# Fitting a nanobody to prolyl aminopeptidase

This site on prolyl aminopeptidase from Actinomycetes sets exposed hydrophobic side chains among charged residues and beside a strand. A binder has to cover the nonpolar surface without burying polar groups that then lack partners. All structures and binding effects here are computed predictions, not experimental measurements.

Target sequence: MSHVHANGISLHVQEVSPAGEQTGTVVLIHGMASDSMASWFLTLAHPLAQAGLRVLLYDLRGHGRSERPATGYGLDTFVADLDALLDHWDVTGPVQLFGNSFGGTVAFAYAAYHPDRVAGLVAIESAPPTATWFARLKKRLGQARNGGFSAAGRGPLFARKLRDTSALLNDTSLAAELPASRLPAPELISGISCPVLCLYGAESAVHELAPETEALLPQTETVIFPGARHTLLIDESDQVRSHVLRWLDRIPAR

Starting nanobody (VHH): EVQLVESGGGLVQPGGSLRLSCAASGFISNIVVMAWYRQAPGKGRELVAGIVDEGDILYADSVKGRFTISRDNAKNTLYLQMNSLRPEDTAVYYCAAKRHLPGTSKQEYHWGQGTLVTVSS

This is the structural model for those sequences.
């Protein structure tokens, strides 16, 4: 089954079984707006499964093939979705949370509220849910609402994706509700004790938030990719894969 | 077993066009992912474009606006229309398919042998 009812909505999910004996579990969380599980599914999902991880993916509420409710887009609601899905998947031990952009922020928020449930955290072009980061997310959501995406020359599948993204940004409360979210206190964020790996593109402004993240989470390992932009999961997937797999080999538990 | 056979590669001048095809045969029921990857000399394999499930589609930024991925379900064939080709598009292009195993959440991942695209004046 590719859909699960969790936290009151229908969420699109996928799973990739580990090669050989399972050595851990990872949830891959995609970014906001036009993103979906495809960004992880087409890049790191298979390499992580080959490394022995049970790989779990889902489309965030309002995204991809998940339900798009009219309201319910506060940060706490995205965290509750993840929690309900972990229950559905029968995940009882600590998990790896890997997030791209907003997906990394969901991972940090979950880990802040449930530090014993998270074995490690990889954030790509992302930051913990701080006021500074949410001001940037508000700006990014505003730009995405006004963005001139064109389907010309890209075919009908891409045109549908653009229409669905427009519906999310313009026909739901997301763009207003998410920036107004209640954020975890900085002390809860600093309570995250698992290993943290943060990956940034040098050509993206997101790495400017790395000092704040490092102050909150001194255990953080930071990597900045020369020449890379906000799209580094896709465009630098080979190097991202190498860094993530080496990091996994160095941490105490998966 | 699923077999994937790529065709349509070759030598082309900068600014030219090529259309790659990937024909799937064998146990082709429940294919839920089809994608094109490429590997340039001295680099790792990278995503070019993919279709997940019934139409969730993704392009690498380096090919957006120039390449179009499409799928003909009746022929079980994946296509990559490559326009405005540049020397940096030179690579071996691989087709990949992911098949959902009946009655499980498990998936099988299958690769073709690749087709060479050379963009050179």
């Amino acid at each position: 089954m590719s859909h699960v009812h969790a936290n009151g909505i229908s969420l699109h999910v996928q799973e990739v079984s580990p090669a050989g004996e399972q050595t851990g579990t990872v949830v891959l969380i995609h970014g906001m707006a036009s993103d979906s599980m495809a960004s992880w599914f087409l890049t790191l999902a298979h390499p992580l499964a080959q490394a022995g991880l049970r790989v779990l993916l889902y489309d965030l509420r309002g995204h991809g093939r998940s339900e798009r409710p009219a309201t319910g887009y506060g940060l706490d609601t995205f965290v509750a979705d993840l929690d309900a899905l972990l229950d559905h998947w029968d995940v009882t031990g600590p998990v790896q949370l890997f997030g791209n952009s907003f997906g990394g922020t969901v991972a940090f928020a979950y880990a802040a509220y449930h530090p014993d449930r998270v074995a490690g955290l990889v954030a790509i072009e992302s930051a913990p849910p701080t006021a500074t980061w949410f001001a940037r997310l508000k700006k990014r959501l505003g730009q995405a609402r006004n963005g001139g995406f064109s389907a010309a020359g890209r075919g009908p599948l891409f045109a549908r994706k653009l229409r669905d993204t427009s519906a999310l940004l313009n026909d739901t409360s997301l763009a207003a509700e998410l920036p107004a979210s209640r954020l975890p206190a900085p002390e809860l964020i600093s309570g995250i004790s698992c290993p943290v790996l943060c990956l940034y593109g040098a050509e993206s402004a997101v790495h400017e938030l790395a000092p704040e993240t490092e102050a909150l989470l001194p255990q953080t390992e930071t990597v900045i990719f020369p020449g890379a932009r906000h799209t580094l999961l896709i465009d630098e997937s080979d190097q991202v894969r190498s860094h993530v797999l080496r990091w996994l080999d160095r941490i105490p538990a998966r | 077993e699923v077999q994937l056979v790529e065709s349509g590669g070759g030598l082309v001048q900068p600014g030219g066009s090529l259309r790659l095809s990937c024909a799937a045969s064998g146990f082709i029921s429940n294919i839920v992912v089809m994608a094109w990857y490429r590997q340039a000399p001295g680099k790792g394999r990278e995503l070019v474009a993919g279709i997940v499930d019934e139409g969730d589609i993704l392009y690498a930024d380096s090919v957006k606006g120039r390449f179009t991925i499409s799928r003909d379900n009746a022929k079980n064939t994946l296509y990559l229309q490559m326009n405005s080709l540049r020397p940096e598009d030179t690579a071996v292009y691989y087709c990949a398919a992911k098949r959902h195993l009946p009655g499980t959440s498990k998936q099988e991942y299958h690769w073709g042998q690749g087709t060479l695209v050379t963009v050179s004046s």

Numbering runs sequentially along each chain, not by an antibody scheme. Initially, binder V33, L47, V52, L58 and K98 cover target F41 and L42, while binder D53, D56 and D61 form salt bridges with target R65, K161 and R229, respectively. Each step mutates the best design so far, called the reference, and is compared with it.

## Step 1: G50W and G55Q

With G50W and G55Q, predicted affinity falls sharply. Both CDR2 glycines lie close to the target, G50 by target L42 and G55 by target L157 and R160. The variant cannot be placed reliably, so crowding by the new side chains is only an inference. The start remains the reference.

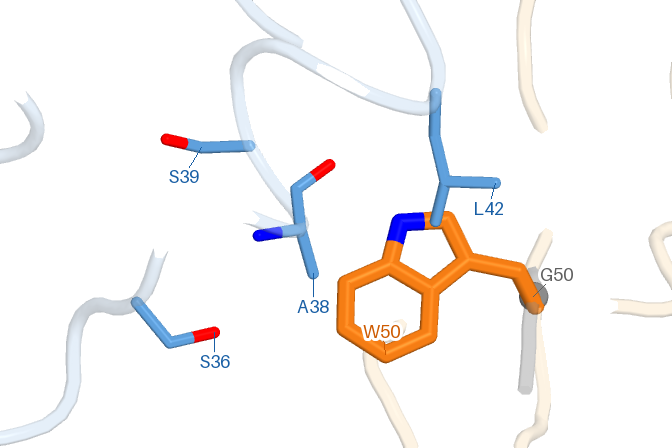
G50W overlaid on the earlier pose near target S36, A38, S39 and L42, with the old residue gray, the new orange and the target blue. Throughout, dashed lines are the polar contacts of just the one model drawn; the discussion ignores those that don't recur across predictions.

## Step 2: S105T

Predicted binding under S105T is essentially preserved. This CDR3 serine has no lasting contact, and threonine only grazes target E15 and S17, so its extra methyl probably buries little surface. Serine stays.

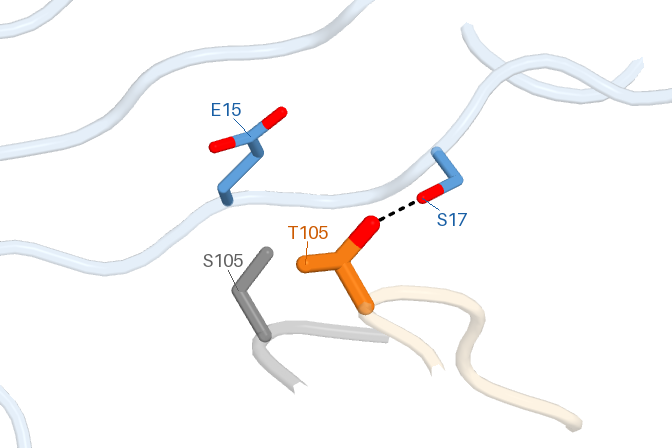
S105T beside target E15 and S17.

## Step 3: V32F and L58V

Introducing V32F and L58V is expected to raise binding. In CDR1, phenylalanine reaches target Q14 and F41, where valine had no stable partner. In CDR2, the shorter V58 keeps target L42 and I234 and trades S39 for A38. Binder E54 also gains a salt bridge to target R65. Either mutation could improve the nonpolar fit, and both enter the reference.

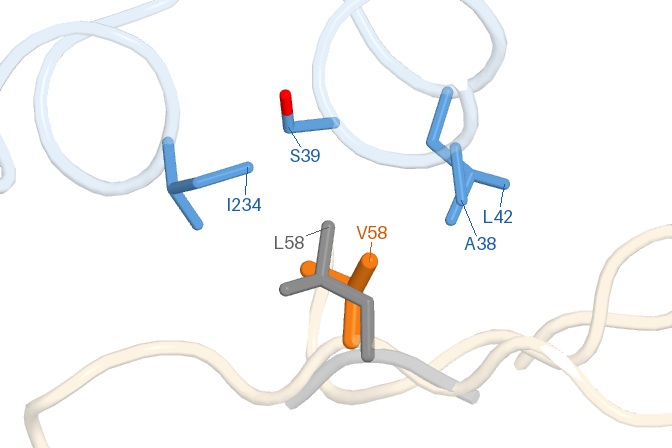
L58V among target A38, S39, L42 and I234.

## Step 4: H100Q

The CDR3 mutation H100Q strengthens modelled binding. Histidine makes no persistent contact, and glutamine just brushes target Q14. A flexible amide may suit that polar neighbour, though so light a contact hardly explains the gain. Q100 is carried forward.

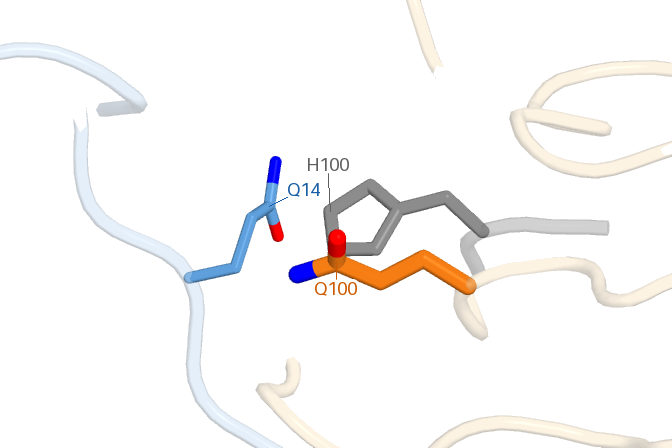
H100Q beside target Q14.

## Step 5: V52Y and E54D

Here V52Y and E54D are examined, and predicted binding is greatly diminished. In the reference, V52 rests against target A38 and L42, while E54 pairs with target R65 and hydrogen-bonds through its backbone to target R160. No reliable pose emerges for the variant. Tyrosine may be too bulky or aspartate too short, and neither is kept.

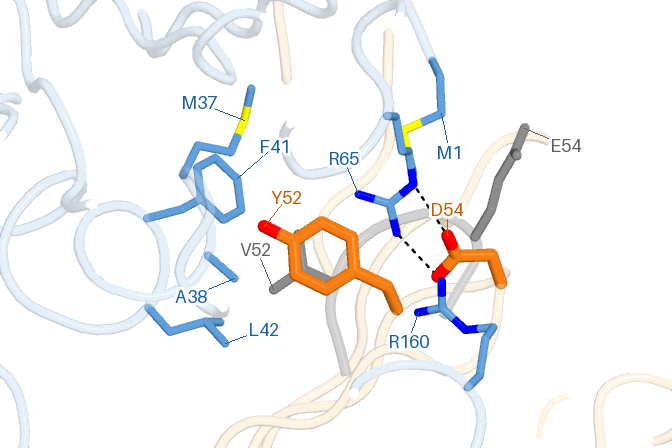
V52Y and E54D with target M1, M37, A38, F41, L42, R65 and R160.

## Step 6: Q107L

With Q107L, computed affinity falls. The CDR3 glutamine hydrogen-bonds to the backbone of target E15 and lies against V16. Leucine reaches target F41 and bonds to E15 through its own main chain, but binder D53 and S105 lose hydrogen bonds to target H12 and S17. The new packing apparently does not repay these polar losses, and the reference stands.

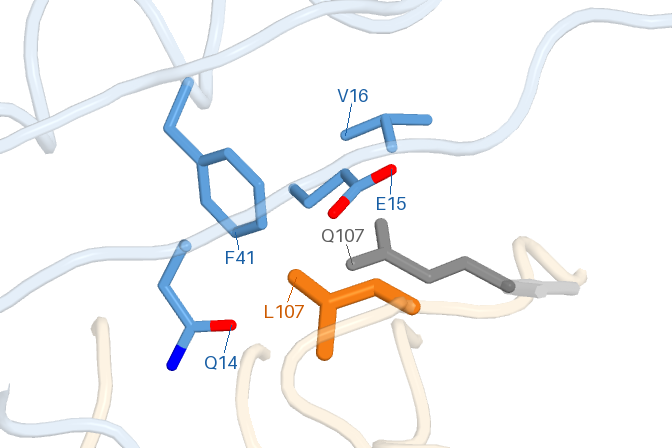
Q107L with target Q14, E15, V16 and F41.

## Step 7: N30G and Q107L

Under N30G and Q107L, predicted binding is impaired. Binder position 30, in CDR1, has no stable contact in either form. L107 lies against target V16 and F41 without glutamine's bond to E15, and binder D53 again loses target H12. The result resembles Q107L alone, and both mutations are dropped.

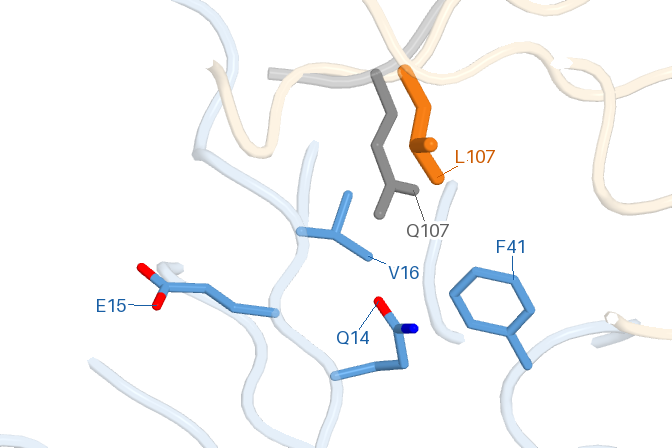
Q107L in this variant, near target Q14, E15, V16 and F41.

## Step 8: K98L and Q107L

Introducing K98L and Q107L is predicted to raise binding greatly. In CDR3, lysine's hydrogen bond to the backbone of target F41 gives way to leucine packing against that residue. L107 meets target Q14 and pairs backbone to backbone with E15. The nanobody shifts, gaining a backbone hydrogen bond from its R45 to target R241 and a salt bridge from its D56 to target R160.

Comparison with step 6 credits K98L, at least when L107 is present. Plausibly, leucine covers the aromatic ring without the cost of desolvating a charge. Both mutations join the reference.

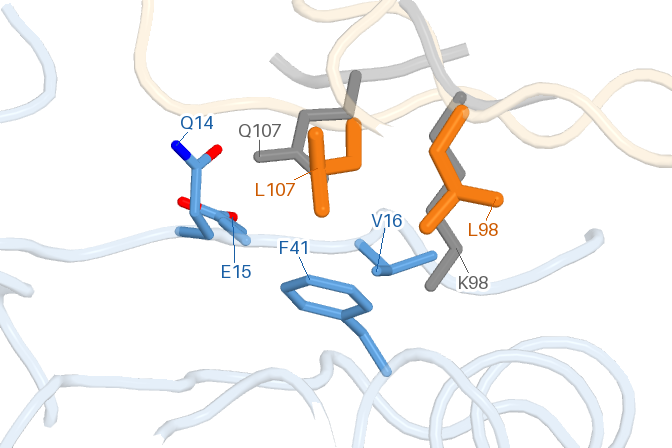
Q107L and K98L near target Q14, E15, V16 and F41, with the old binder overlaid on the new pose.

## Step 9: D53S

The CDR2 mutation D53S leaves modelled binding about as it is. Aspartate's salt bridge with target R65 dwindles to a glancing serine contact, and binder D56 loses its bridge to target R160. These ion pairs seem to contribute little, perhaps because water competes for them. D53 stays.

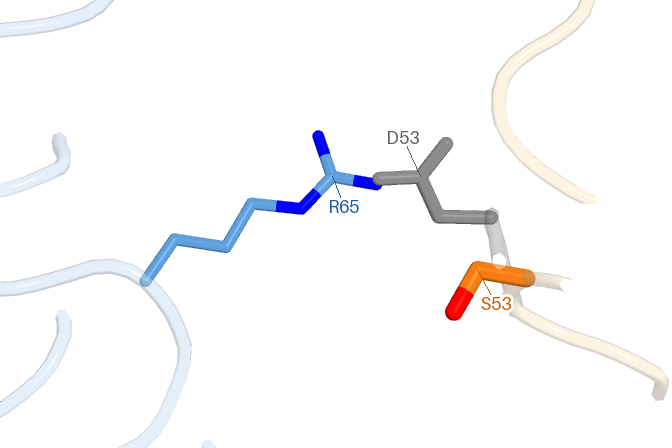
D53S beside target R65.

## Step 10: T104I and L107T

Here T104I and L107T are examined, and computed binding is much diminished. Binder position 104 merely exchanges light contact with target M1 and S2 for S17. T107 gives up leucine's packing with target Q14 and its backbone bond to E15, only skimming V16 and H46 as the pose moves. A loosened hold on the strand is a plausible cause, though neither mutation is isolated. Both are discarded.

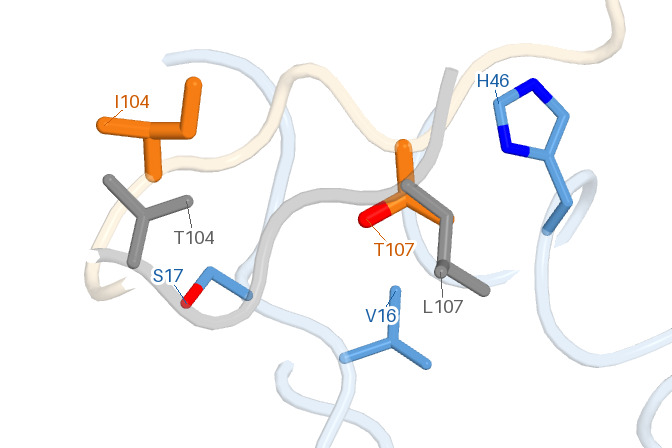
L107T and T104I near target V16, S17 and H46, with the old binder overlaid on the new pose.

## Step 11: G103D and S105G

With G103D and S105G, predicted affinity falls steeply. In the reference, S105 now sits against target S2 and V13 and shares a backbone hydrogen bond with E15; glycine retains only a faint E15 contact. D103 loses the original glycine's light touch on target M1, and the binder shifts. Relocating a glycine may change the shapes that CDR3 prefers. The reference is unchanged.

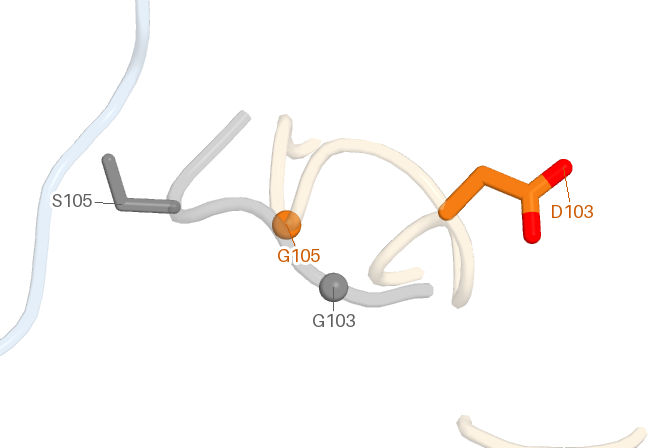
S105G and G103D with the old binder overlaid on the new pose and no target residue near enough to draw.

## Step 12: D53K and G103N

Modelled binding under D53K and G103N is impaired. Lysine forfeits the salt bridge to target R65 and finds no other partner, while N103 grazes target M1 as glycine does. Because serine is tolerated at binder position 53, the lost bridge alone is an unlikely cause. Repulsion from R65 or the loss of a flexible glycine would fit better. Neither mutation is kept.

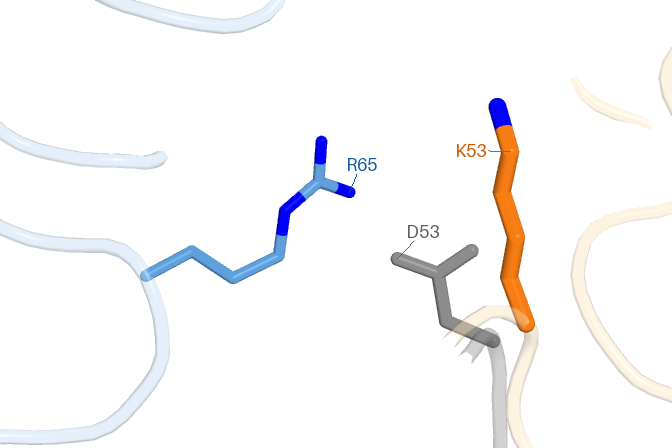
D53K beside target R65.

## Step 13: A35I and G55T

Introducing A35I and G55T is expected to leave binding roughly intact. I35 in CDR1 meets target L42 more fully than alanine does, while T55 only brushes target L157 and R160. Losses elsewhere, including binder V33 against target F41, may offset the added packing. The reference stands.

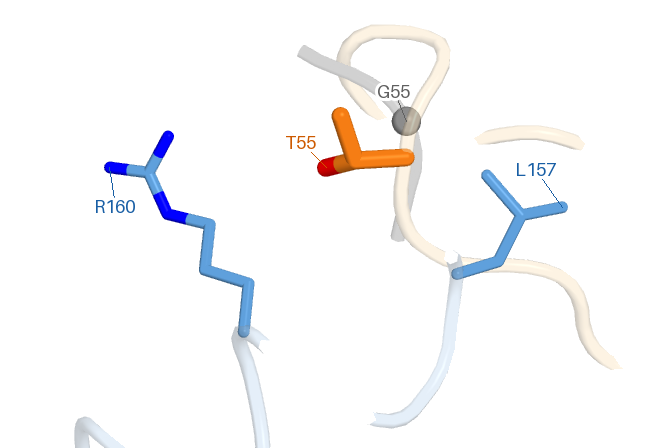
G55T near target L157 and R160.

## Step 14: F32V and G55M

The mutations F32V and G55M strengthen predicted binding. Returning binder position 32 to valine removes its contact with target F41. Methionine extends to target G64 and R65, whereas glycine only approached L157. Binder D56 switches its salt bridge from target R160 to K161, and binder D53 releases R65. Methionine could be using the aliphatic part of that arginine, but its contribution is not isolated. Both mutations are carried forward.

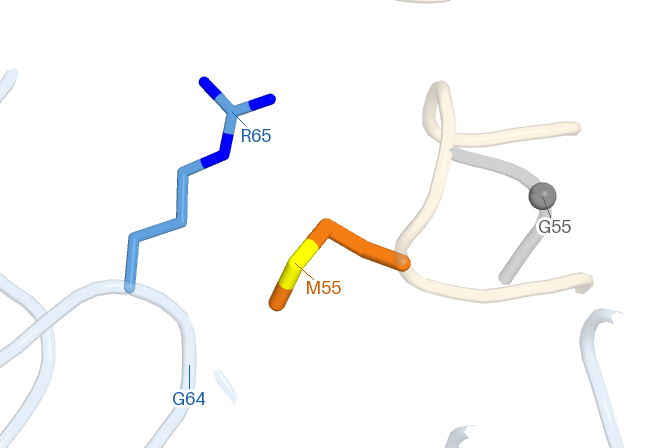
G55M near target G64 and R65, with the old binder overlaid on the new pose.

## Step 15: E54D

Here E54D is examined alone, and computed binding is largely unaffected. The hydrogen bond to target R160 uses the binder's backbone, so it survives the shorter side chain, and binder D53 regains its bridge to target R65. This points toward V52Y as the trouble in step 5, although the background differs. E54 stays.

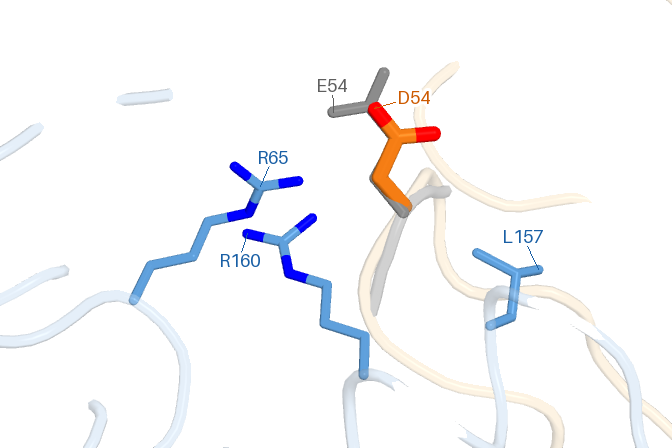
E54D with target R65, L157 and R160.

## Step 16: L98T and Y109F

With L98T and Y109F, predicted affinity drops sharply. Threonine loses leucine's packing against target F41. Phenylalanine keeps target H46 but lacks tyrosine's contact with V16 and its hydrogen bond to the F41 backbone, presumably made by the hydroxyl. The pose also moves. Both mutations remove a hold on F41, so either could be responsible, and neither is retained.

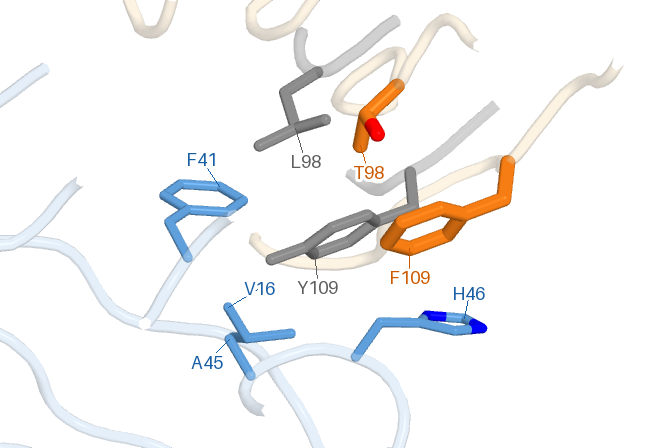
Y109F and L98T with target V16, F41, A45 and H46.

## Step 17: V52T and I57T

Predicted binding under V52T and I57T is severely impaired. Binder V52 covers target F41, but T52 has no lasting contact. Binder I57 rests on target L157, whereas T57 only skims L157 and K161. Binder M55 also leaves target G64 and R65. Placing hydroxyls against nonpolar surface probably unsettles CDR2, and the reference is kept.

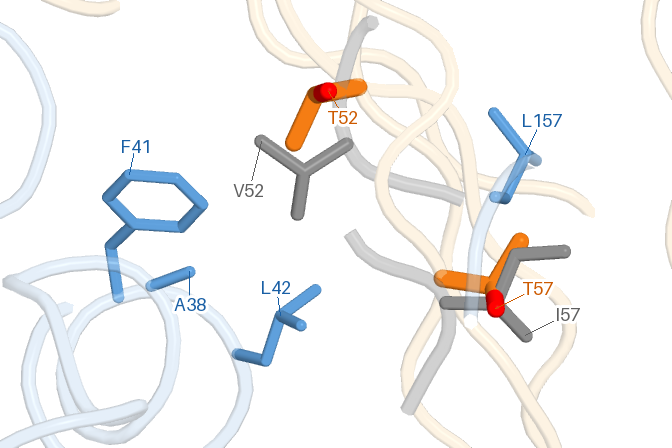
V52T and I57T with target A38, F41, L42 and L157.

## What this target wants from a binder

The best design overall comes from step 14 and is predicted to bind far better than the start. It differs by G55M, L58V, K98L, H100Q and Q107L.

Final sequence: EVQLVESGGGLVQPGGSLRLSCAASGFISNIVVMAWYRQAPGKGRELVAGIVDEMDIVYADSVKGRFTISRDNAKNTLYLQMNSLRPEDTAVYYCAALRQLPGTSKLEYHWGQGTLVTVSS

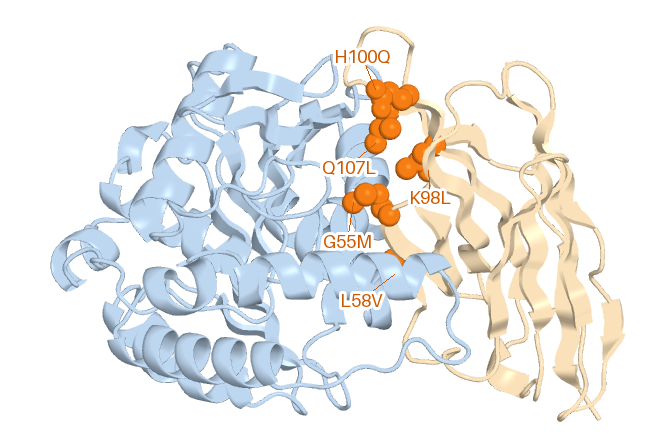
The final complex, with the target pale blue, the binder pale orange and side chains that differ from the start as orange spheres.

The predictions favor moderately sized aliphatic side chains over the target's hydrophobic patch. Binder V33, V52, L98 and L107 cover target F41, binder L47 and V58 meet target L42 and I234, and binder I57 rests on target L157. Context matters, since L107 is favored only alongside L98.

Around this core, they favor hydrogen bonds to the target's main chain, from binder S105 and L107 to E15, Y109 to F41, and Y37 to L42. At the rim, binder Q100 offers an amide to target Q14, and binder M55 lays a long nonpolar chain against target G64 and R65. The binder's acidic D56 and D61 pair with target K161 and R229, though neither is tested directly.

Changes to avoid, each seen only as part of a pair of mutations, are large aromatics at binder positions 50 and 52, lysine at 53, and threonine at 52, 57, 98 or 107. The predictions likewise favor keeping the Y109 hydroxyl and leaving G103 and S105 in place, where CDR3 lies along the target's strand.